Mutating an antibody Fv against a flavin reductase

The target was flavin reductase from Pseudoxanthomonas: MSAQAAALPAPETQESPFDARRLRDAFGHFATGVAIVTARGSDDQRLGMTINSLASLSLQPALLLWSIACSSRSHDRFAGEVGHFAIHVLGEHQRALSRQFQQSAQDRFAGLAVVDNAHGVPLLSGCLVRFECATERIVPAGDHSIVIGRVQHIQEHPGEPLLFHRGRFGHFQDAS

The starting Fv, with heavy (HC) and light (LC) chains each numbered sequentially, was: VH: DVQLQESGPGLVKPSQSLSLTCTVTGYIIDNDYFWNWIRQFPGNELEWMGYILGSGRTLYNPSLKSRISITRDTSKNQFFLQLNPVTTEDTATYYCARYPTLSLYFDYWGQGTLVTVSA VL: DIKMTQSPSLMSASPGEKVTMTCSASSSVVVVYWYQQKPRSSPKPWIYLTSKLLSGVPARFSGSGSGTSYSLTISSMEAEDAATYYCQQSEDYPWTFGAGTKLEIK

In silico complex, binder last:
Amino acid sequence: MSAQAAALPAPETQESPFDARRLRDAFGHFATGVAIVTARGSDDQRLGMTINSLASLSLQPALLLWSIACSSRSHDRFAGEVGHFAIHVLGEHQRALSRQFQQSAQDRFAGLAVVDNAHGVPLLSGCLVRFECATERIVPAGDHSIVIGRVQHIQEHPGEPLLFHRGRFGHFQDAS
Amino acid sequence: DVQLQESGPGLVKPSQSLSLTCTVTGYIIDNDYFWNWIRQFPGNELEWMGYILGSGRTLYNPSLKSRISITRDTSKNQFFLQLNPVTTEDTATYYCARYPTLSLYFDYWGQGTLVTVSA
Amino acid sequence: DIKMTQSPSLMSASPGEKVTMTCSASSSVVVVYWYQQKPRSSPKPWIYLTSKLLSGVPARFSGSGSGTSYSLTISSMEAEDAATYYCQQSEDYPWTFGAGTKLEIK
């Protein structure tokens, strides 16, 4: 089997290769929770963004991961600058909070009850579960970076998760 | 204008069931607010009893756990309290109240309805 | 359960006096909320997020505190300020109220 010395193919198009919208829509079939990641920047600015990429990683040591697009204005903050962050897994009542951390407003924390932890990380109230983390490792991967966090503290509240599926919010219903 | 209004019997016998209705006007019951029952005892102490979300999810004060049920009827924009069985210690003014999920305080209260539990 | 303890349970003030009442939580909370209740009326939200005044609340009111210790202050008492004031926490459920401070005008 011989390879021809040919010009590199044109950028990926509709069928072969995948276009970005098609691939994103295909990924959207995997239902996720919704979370907010917060941190304190070196300029003392409060940082926060909505994510749906949280996954568990390890029990010993206690690790989780999430990913952030390299094109995000917050990328270099979360994937390089900060050494600590908090992950807030949202309850089904927190759709409005999710949208507040997606907007482009200058103060995403406006009107919220916030306390800082010992590392200056802003902590939000009322979420289903909150993980306070130290940044363990950053792994560049294509157009995203994986942020691996070591879990240092957990706080839980009763409730059911806010879900995200195919670009829509939903809520959990027990199969029984 | 958001308004909440309690209705139901003002007198209930011990060991029977207390049933109240909260009628909401000016806002459609949804998941952006907790929809609560709160009672105020004769000594003026306030007790949060529980909430329901627009989806039907509930959370109850553990002190009332097996006695309380909160339900809703989205077609009538109403939610309901049932407390069963009652004793004379359940005599109180009962309020329904709305609690925004973002700002976390009771922003609208009904007028309250006194329920007396006596033989 | 987080217990909210208000002090004093009853106080009086003359017009123009500064009034301060306290609310303490049995464990740390992030913020507290204050309600004003007059006789035969339901409670009204008054101060939220510890220190922010609801619309229509006179500027003579203020709130402060952190952790387990919070206060409500009236810089200059007016007759219309006579009421019972309740603090409330929503950090942990069950959500709980203090027993109230009844403020009377002399």

All structures and effects on binding described here were predicted by computation, not measured.

HC F34L, in CDR-H1, was predicted to strengthen binding over the starting design. Phenylalanine had rested against target His93, and leucine kept that contact. The smaller, more flexible hydrophobic side chain may have fitted the histidine ring more comfortably. This variant became the reference.

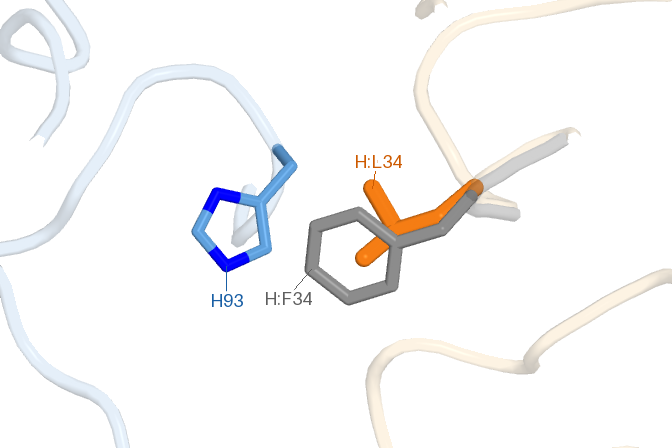
HC F34L beside target His93, with the old side chain in gray, the new one in orange and target residues in blue. The close-ups each come from a single predicted structure, whose polar contacts are dashed; the text counts only contacts that most of the models share.

HC L59A/LC D92N scored far below the reference. In CDR-H2, Leu59 had lain against target Pro158, while Asp92 in CDR-L3 had only grazed target His157. The variant could not be placed reliably on the target, so its contacts were unknown. Alanine was plausibly too short to reach the proline, but the effects of the two mutations could not be separated.

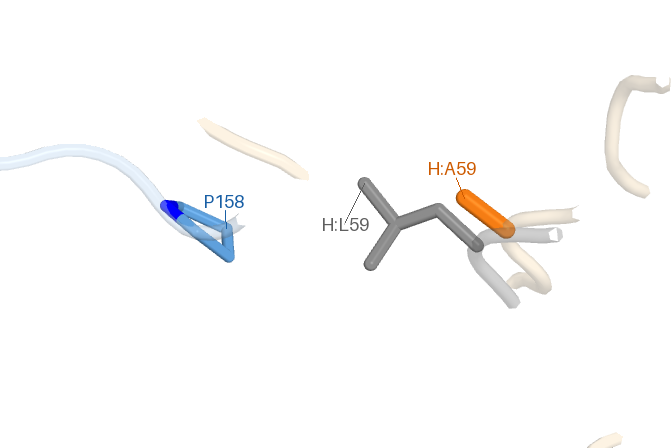
HC L59A with target Pro158.

With HC P100N/LC V30T, the modelled interaction got stronger. Threonine in CDR-L1 preserved valine's contacts with target Ala113, Val114 and Val115 and added a hydrogen bond to target Ser125, as its similar shape and extra hydroxyl allowed. Position 100 in CDR-H3 made no lasting contact before or after, although nearby HC Leu102 now reached target Leu112. Either mutation could have been responsible, and both entered the reference.

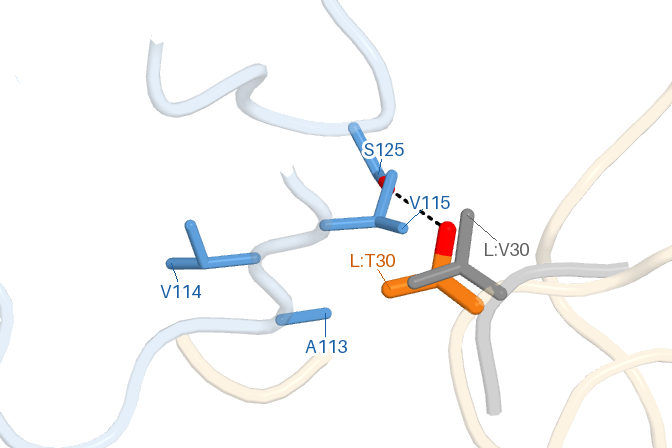
LC V30T with target Ala113, Val114, Val115 and Ser125.

HC L104F/LC T30W was strongly disfavored by the calculation. Phenylalanine in CDR-H3 kept leucine's contact with target Ser125 and added Ala113. Tryptophan spread onto target Leu123, Leu124 and Arg130 but gave up Val114 and the hydrogen bond to Ser125. Elsewhere, HC Thr101 lost its hydrogen bond to the target His93 backbone, and LC Val31 left target Ala113. The added bulk probably displaced neighbors that had been well seated.

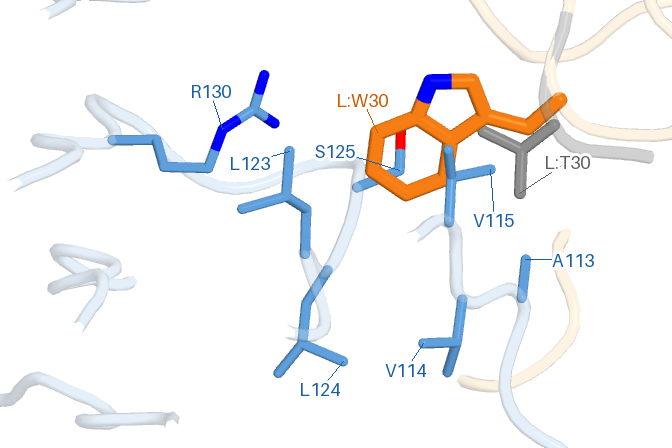
LC T30W with target Ala113 to Val115, Leu123 to Ser125 and Arg130.

HC R57E, in CDR-H2, was predicted to weaken binding greatly. Arginine had formed a salt bridge with target Glu92, touched Glu160 and donated a hydrogen bond to the Phe172 backbone. Glutamate lost these interactions and put a negative charge beside Glu92, where repulsion was likely. A new salt bridge between HC Asp32 and target Arg99 did not compensate.

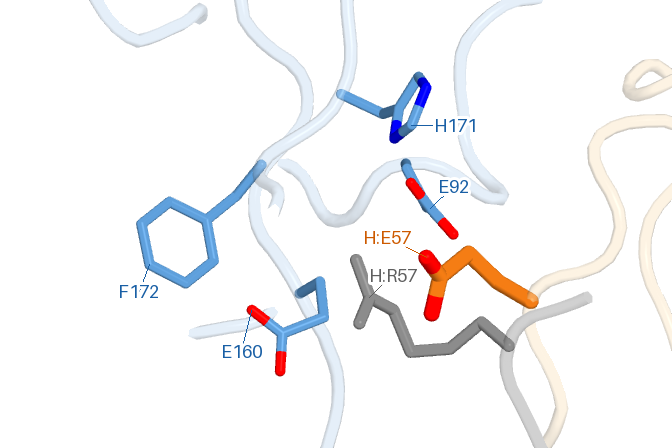
HC R57E with target Glu92, Glu160, His171 and Phe172.

HC L59I scored below the reference. Unlike leucine, isoleucine held no stable contact with target Pro158, although the bridge from HC Asp32 to target Arg99 appeared again. Since the two side chains are isomers, the result suggested that the position of the branch mattered for reaching the proline.

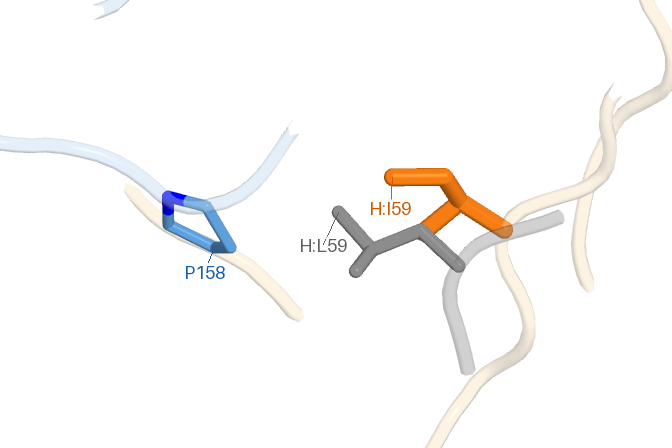
HC L59I with target Pro158.

HC L34I left predicted binding about the same. Isoleucine met target His93 as leucine had, while HC Asp32 gained the bridge to target Arg99 and HC Thr101 lost its bond to the His93 backbone. Either aliphatic shape seemed acceptable here, and the reference kept leucine.

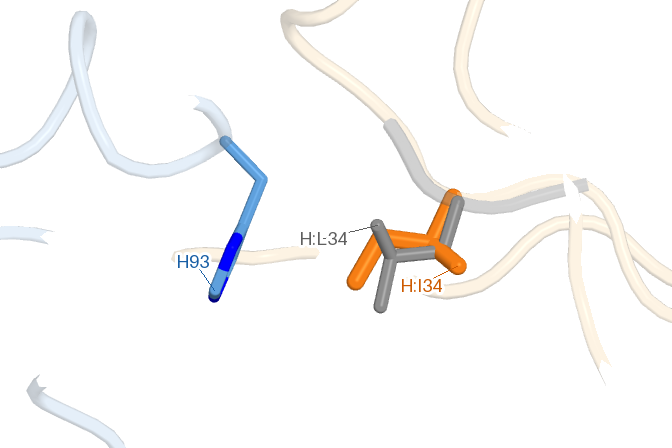
HC L34I with target His93.

LC L49Y, in CDR-L2, made the modelled interaction much weaker. Leucine had nestled against the target loop of Gly111, Leu112 and Ala113. Tyrosine formed hydrogen bonds to the backbone of all three, and LC Glu91 gained one to target Gln155. However, the packing against Gly111 disappeared, and LC Thr30 lost target Ala113 and Val114. The large ring may have pushed the neighboring surfaces apart, at a cost the new bonds could not repay.

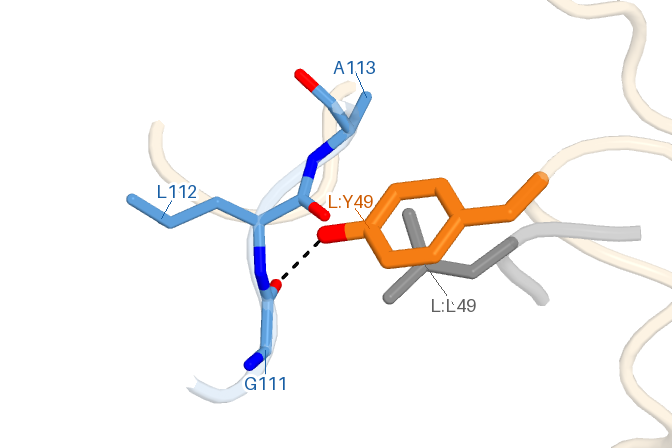
LC L49Y with target Gly111, Leu112 and Ala113.

HC T101D, in CDR-H3, was disfavored by the calculation. Both residues touched target His93, but threonine's hydrogen bond to its backbone gave way to one from aspartate to its side chain. Partly burying a charge may have cost more than that bond returned.

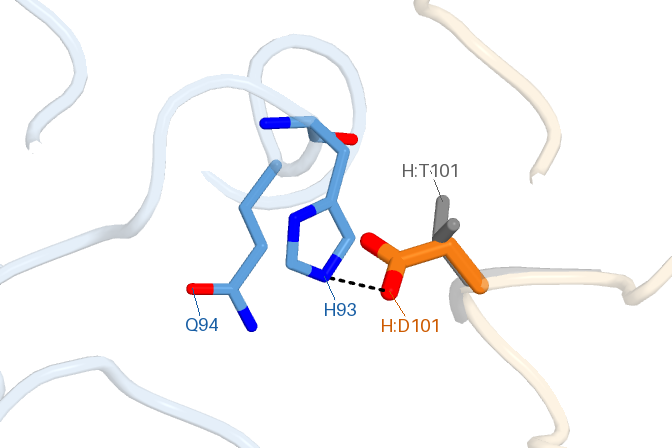
HC T101D with target His93 and Gln94.

For HC L102F, also in CDR-H3, the prediction was much weaker binding. Leucine had occupied a hydrophobic patch made of target Ala96, Leu97 and Leu112. Phenylalanine kept both target leucines but exchanged Ala96 for the polar Gln100, while HC Ser103 gained a hydrogen bond to the target Gly111 backbone. The flat ring apparently matched this patch less well than a compact, branched side chain.

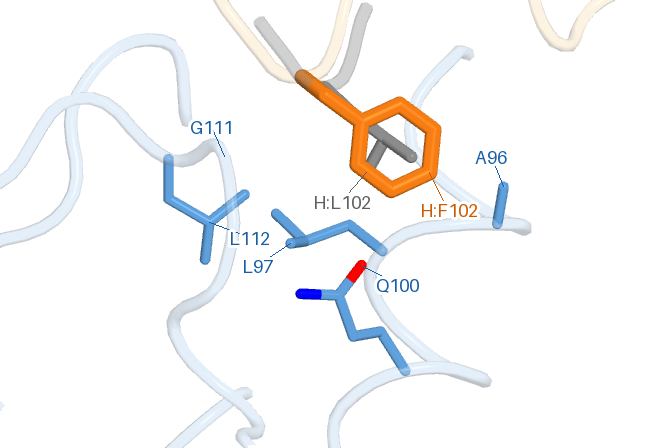
HC L102F with target Ala96, Leu97, Gln100, Gly111 and Leu112.

HC L104Y/LC E91Q scored far below the reference. Tyrosine added target Ala113 to the existing Ser125 contact, but LC Thr30 lost its hydrogen bond to that serine. In CDR-L3, the backbone of Glu91 had bonded to target His157, whereas glutamine only brushed it. Crowding near Ser125 was a possible cause, though neither aromatic residue at HC position 104 had been tested alone.

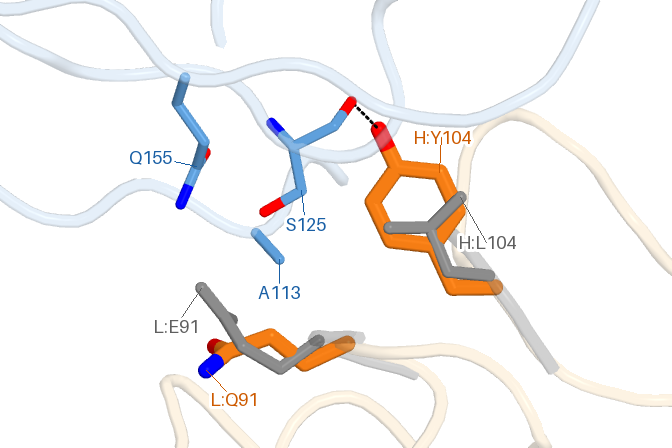
HC L104Y/LC E91Q with target Ala113, Ser125 and Gln155.

LC L54E, in CDR-L2, was favored by the calculation. Neither side chain made a persistent contact with the target, and elsewhere HC Ser55 lost its contact with target His171. The contacts therefore did not explain the gain. The mutation was carried into the reference.

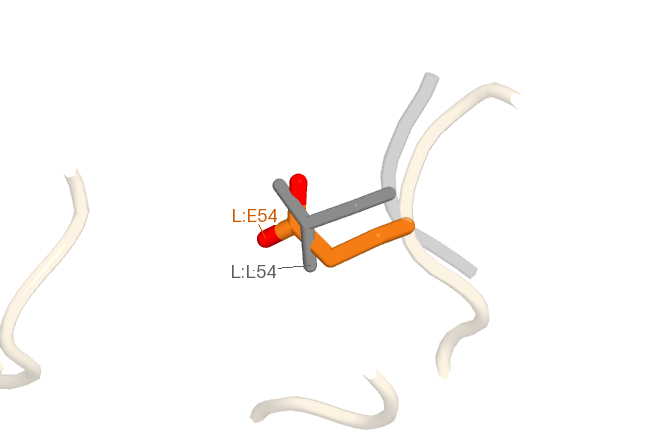
LC L54E, with no target residue near enough to be drawn.

With HC L104T, the modelled interaction got weaker. Leucine had leaned on target Ser125, whereas threonine merely skimmed Ala113. The shorter, more polar side chain probably left this part of the interface underfilled.

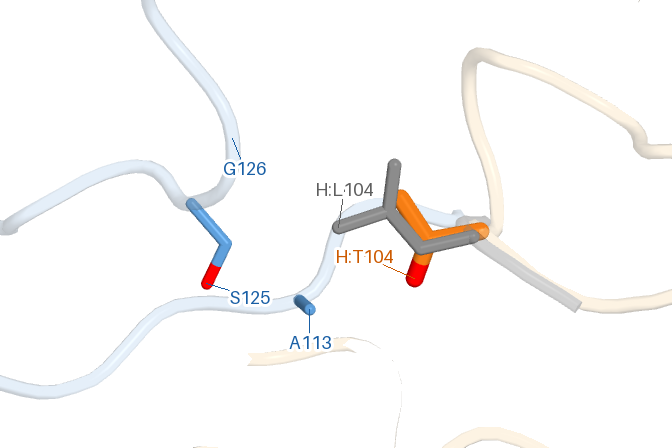
HC L104T with target Ala113, Ser125 and Gly126.

HC T101N scored about level with the reference. In the current reference, threonine touched target His93 without the earlier backbone hydrogen bond. Asparagine kept the contact and restored the bond, which suggested that this bond counted for little by itself. Threonine was retained.

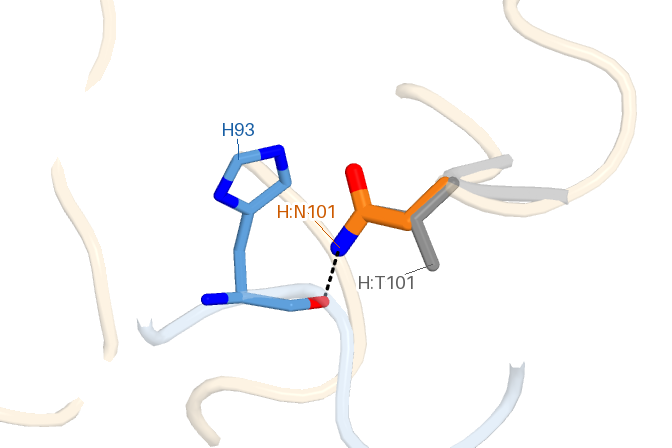
HC T101N with target His93.

HC L34R was predicted to weaken binding sharply. Arginine stayed against target His93 and even added a hydrogen bond to it. A long, charged side chain was presumably hard to accommodate at a site that had suited leucine and isoleucine, and a regained contact between HC Ser55 and target His171 did not make up for it.

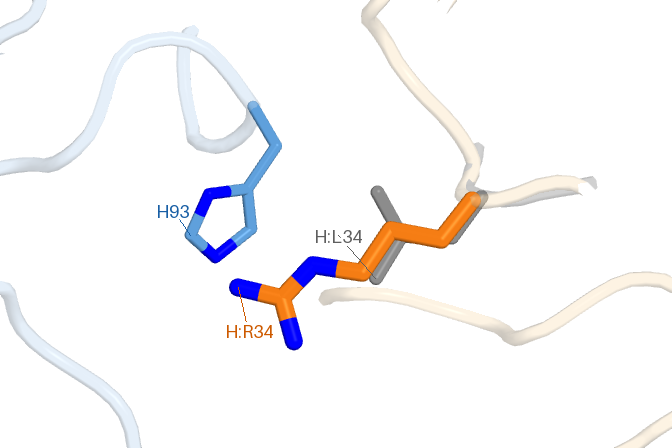
HC L34R with target His93.

HC D32E/LC L49H was heavily disfavored by the calculation. Lengthening the acidic side chain in CDR-H1 moved its salt bridge from target Arg95 to Arg99. Histidine kept leucine's contacts with target Leu112 and Ala113 but lost Gly111. The shifted bridge, the polar ring or both could have done the damage.

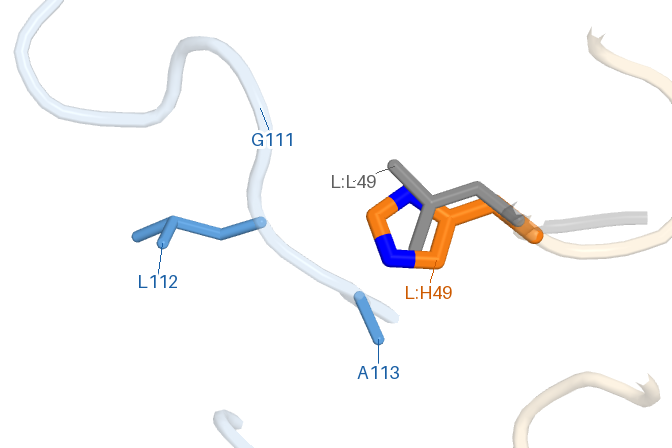
LC L49H with target Gly111, Leu112 and Ala113.

HC L59I/LC L49M made the modelled interaction much weaker. Isoleucine again lost target Pro158, while methionine touched target Gly111, Leu112 and Ala113 just as leucine had. HC Leu104 also came away from target Ser125. L59I alone had cost less, which hinted that methionine added to the loss, although that comparison involved an earlier reference.

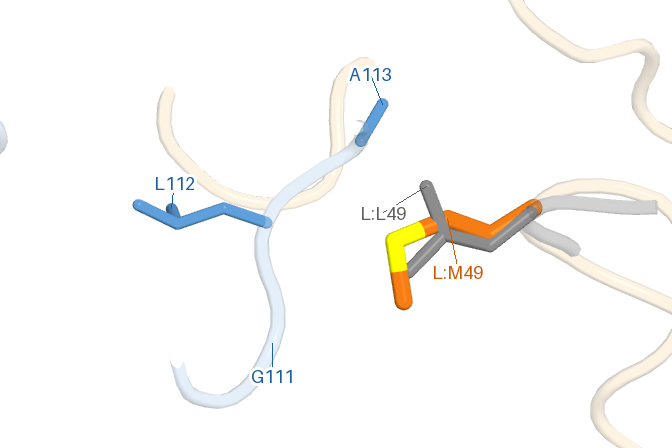
LC L49M with target Gly111, Leu112 and Ala113.

The best design carried HC F34L/P100N and LC V30T/L54E. It scored far above the starting design, and its interface was predicted with confidence. Its sequence was: VH: DVQLQESGPGLVKPSQSLSLTCTVTGYIIDNDYLWNWIRQFPGNELEWMGYILGSGRTLYNPSLKSRISITRDTSKNQFFLQLNPVTTEDTATYYCARYNTLSLYFDYWGQGTLVTVSA VL: DIKMTQSPSLMSASPGEKVTMTCSASSSVTVVYWYQQKPRSSPKPWIYLTSKLESGVPARFSGSGSGTSYSLTISSMEAEDAATYYCQQSEDYPWTFGAGTKLEIK

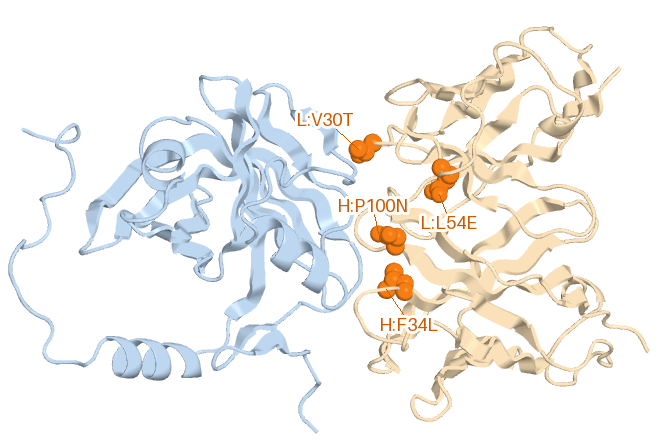
The whole final complex, with the target in pale blue, the binder in pale orange and side chains that differ from the start as orange spheres.

Against this target, the predictions favored medium-sized aliphatic side chains at most packing sites. On the heavy chain, that meant leucine or isoleucine at position 34 against target His93, Leu59 against target Pro158, Leu102 on the target patch of Ala96, Leu97 and Leu112, and Leu104 beside target Ser125. On the light chain, it meant Leu49 along target Gly111 to Ala113.

Among polar residues, the predictions favored HC Arg57 facing target Glu92 and Glu160, and a small neutral residue at HC position 101. The best design also paired HC Asp32 with target Arg95 and LC Thr30 with target Ser125, though neither contribution was isolated. Away from direct contact, LC Glu54 was favored, while HC Asn100 was supported only together with LC Thr30.

The changes to avoid, by the same calculations, were a negative charge at HC 57 or 101, arginine at HC 34, isoleucine at HC 59, threonine at HC 104 and aromatic rings at HC 102 or LC 49. Aromatic residues at HC 104 and LC 30 were also suspect, although tested only in pairs. Extra hydrogen bonds did not rescue predicted binding when existing packing was lost.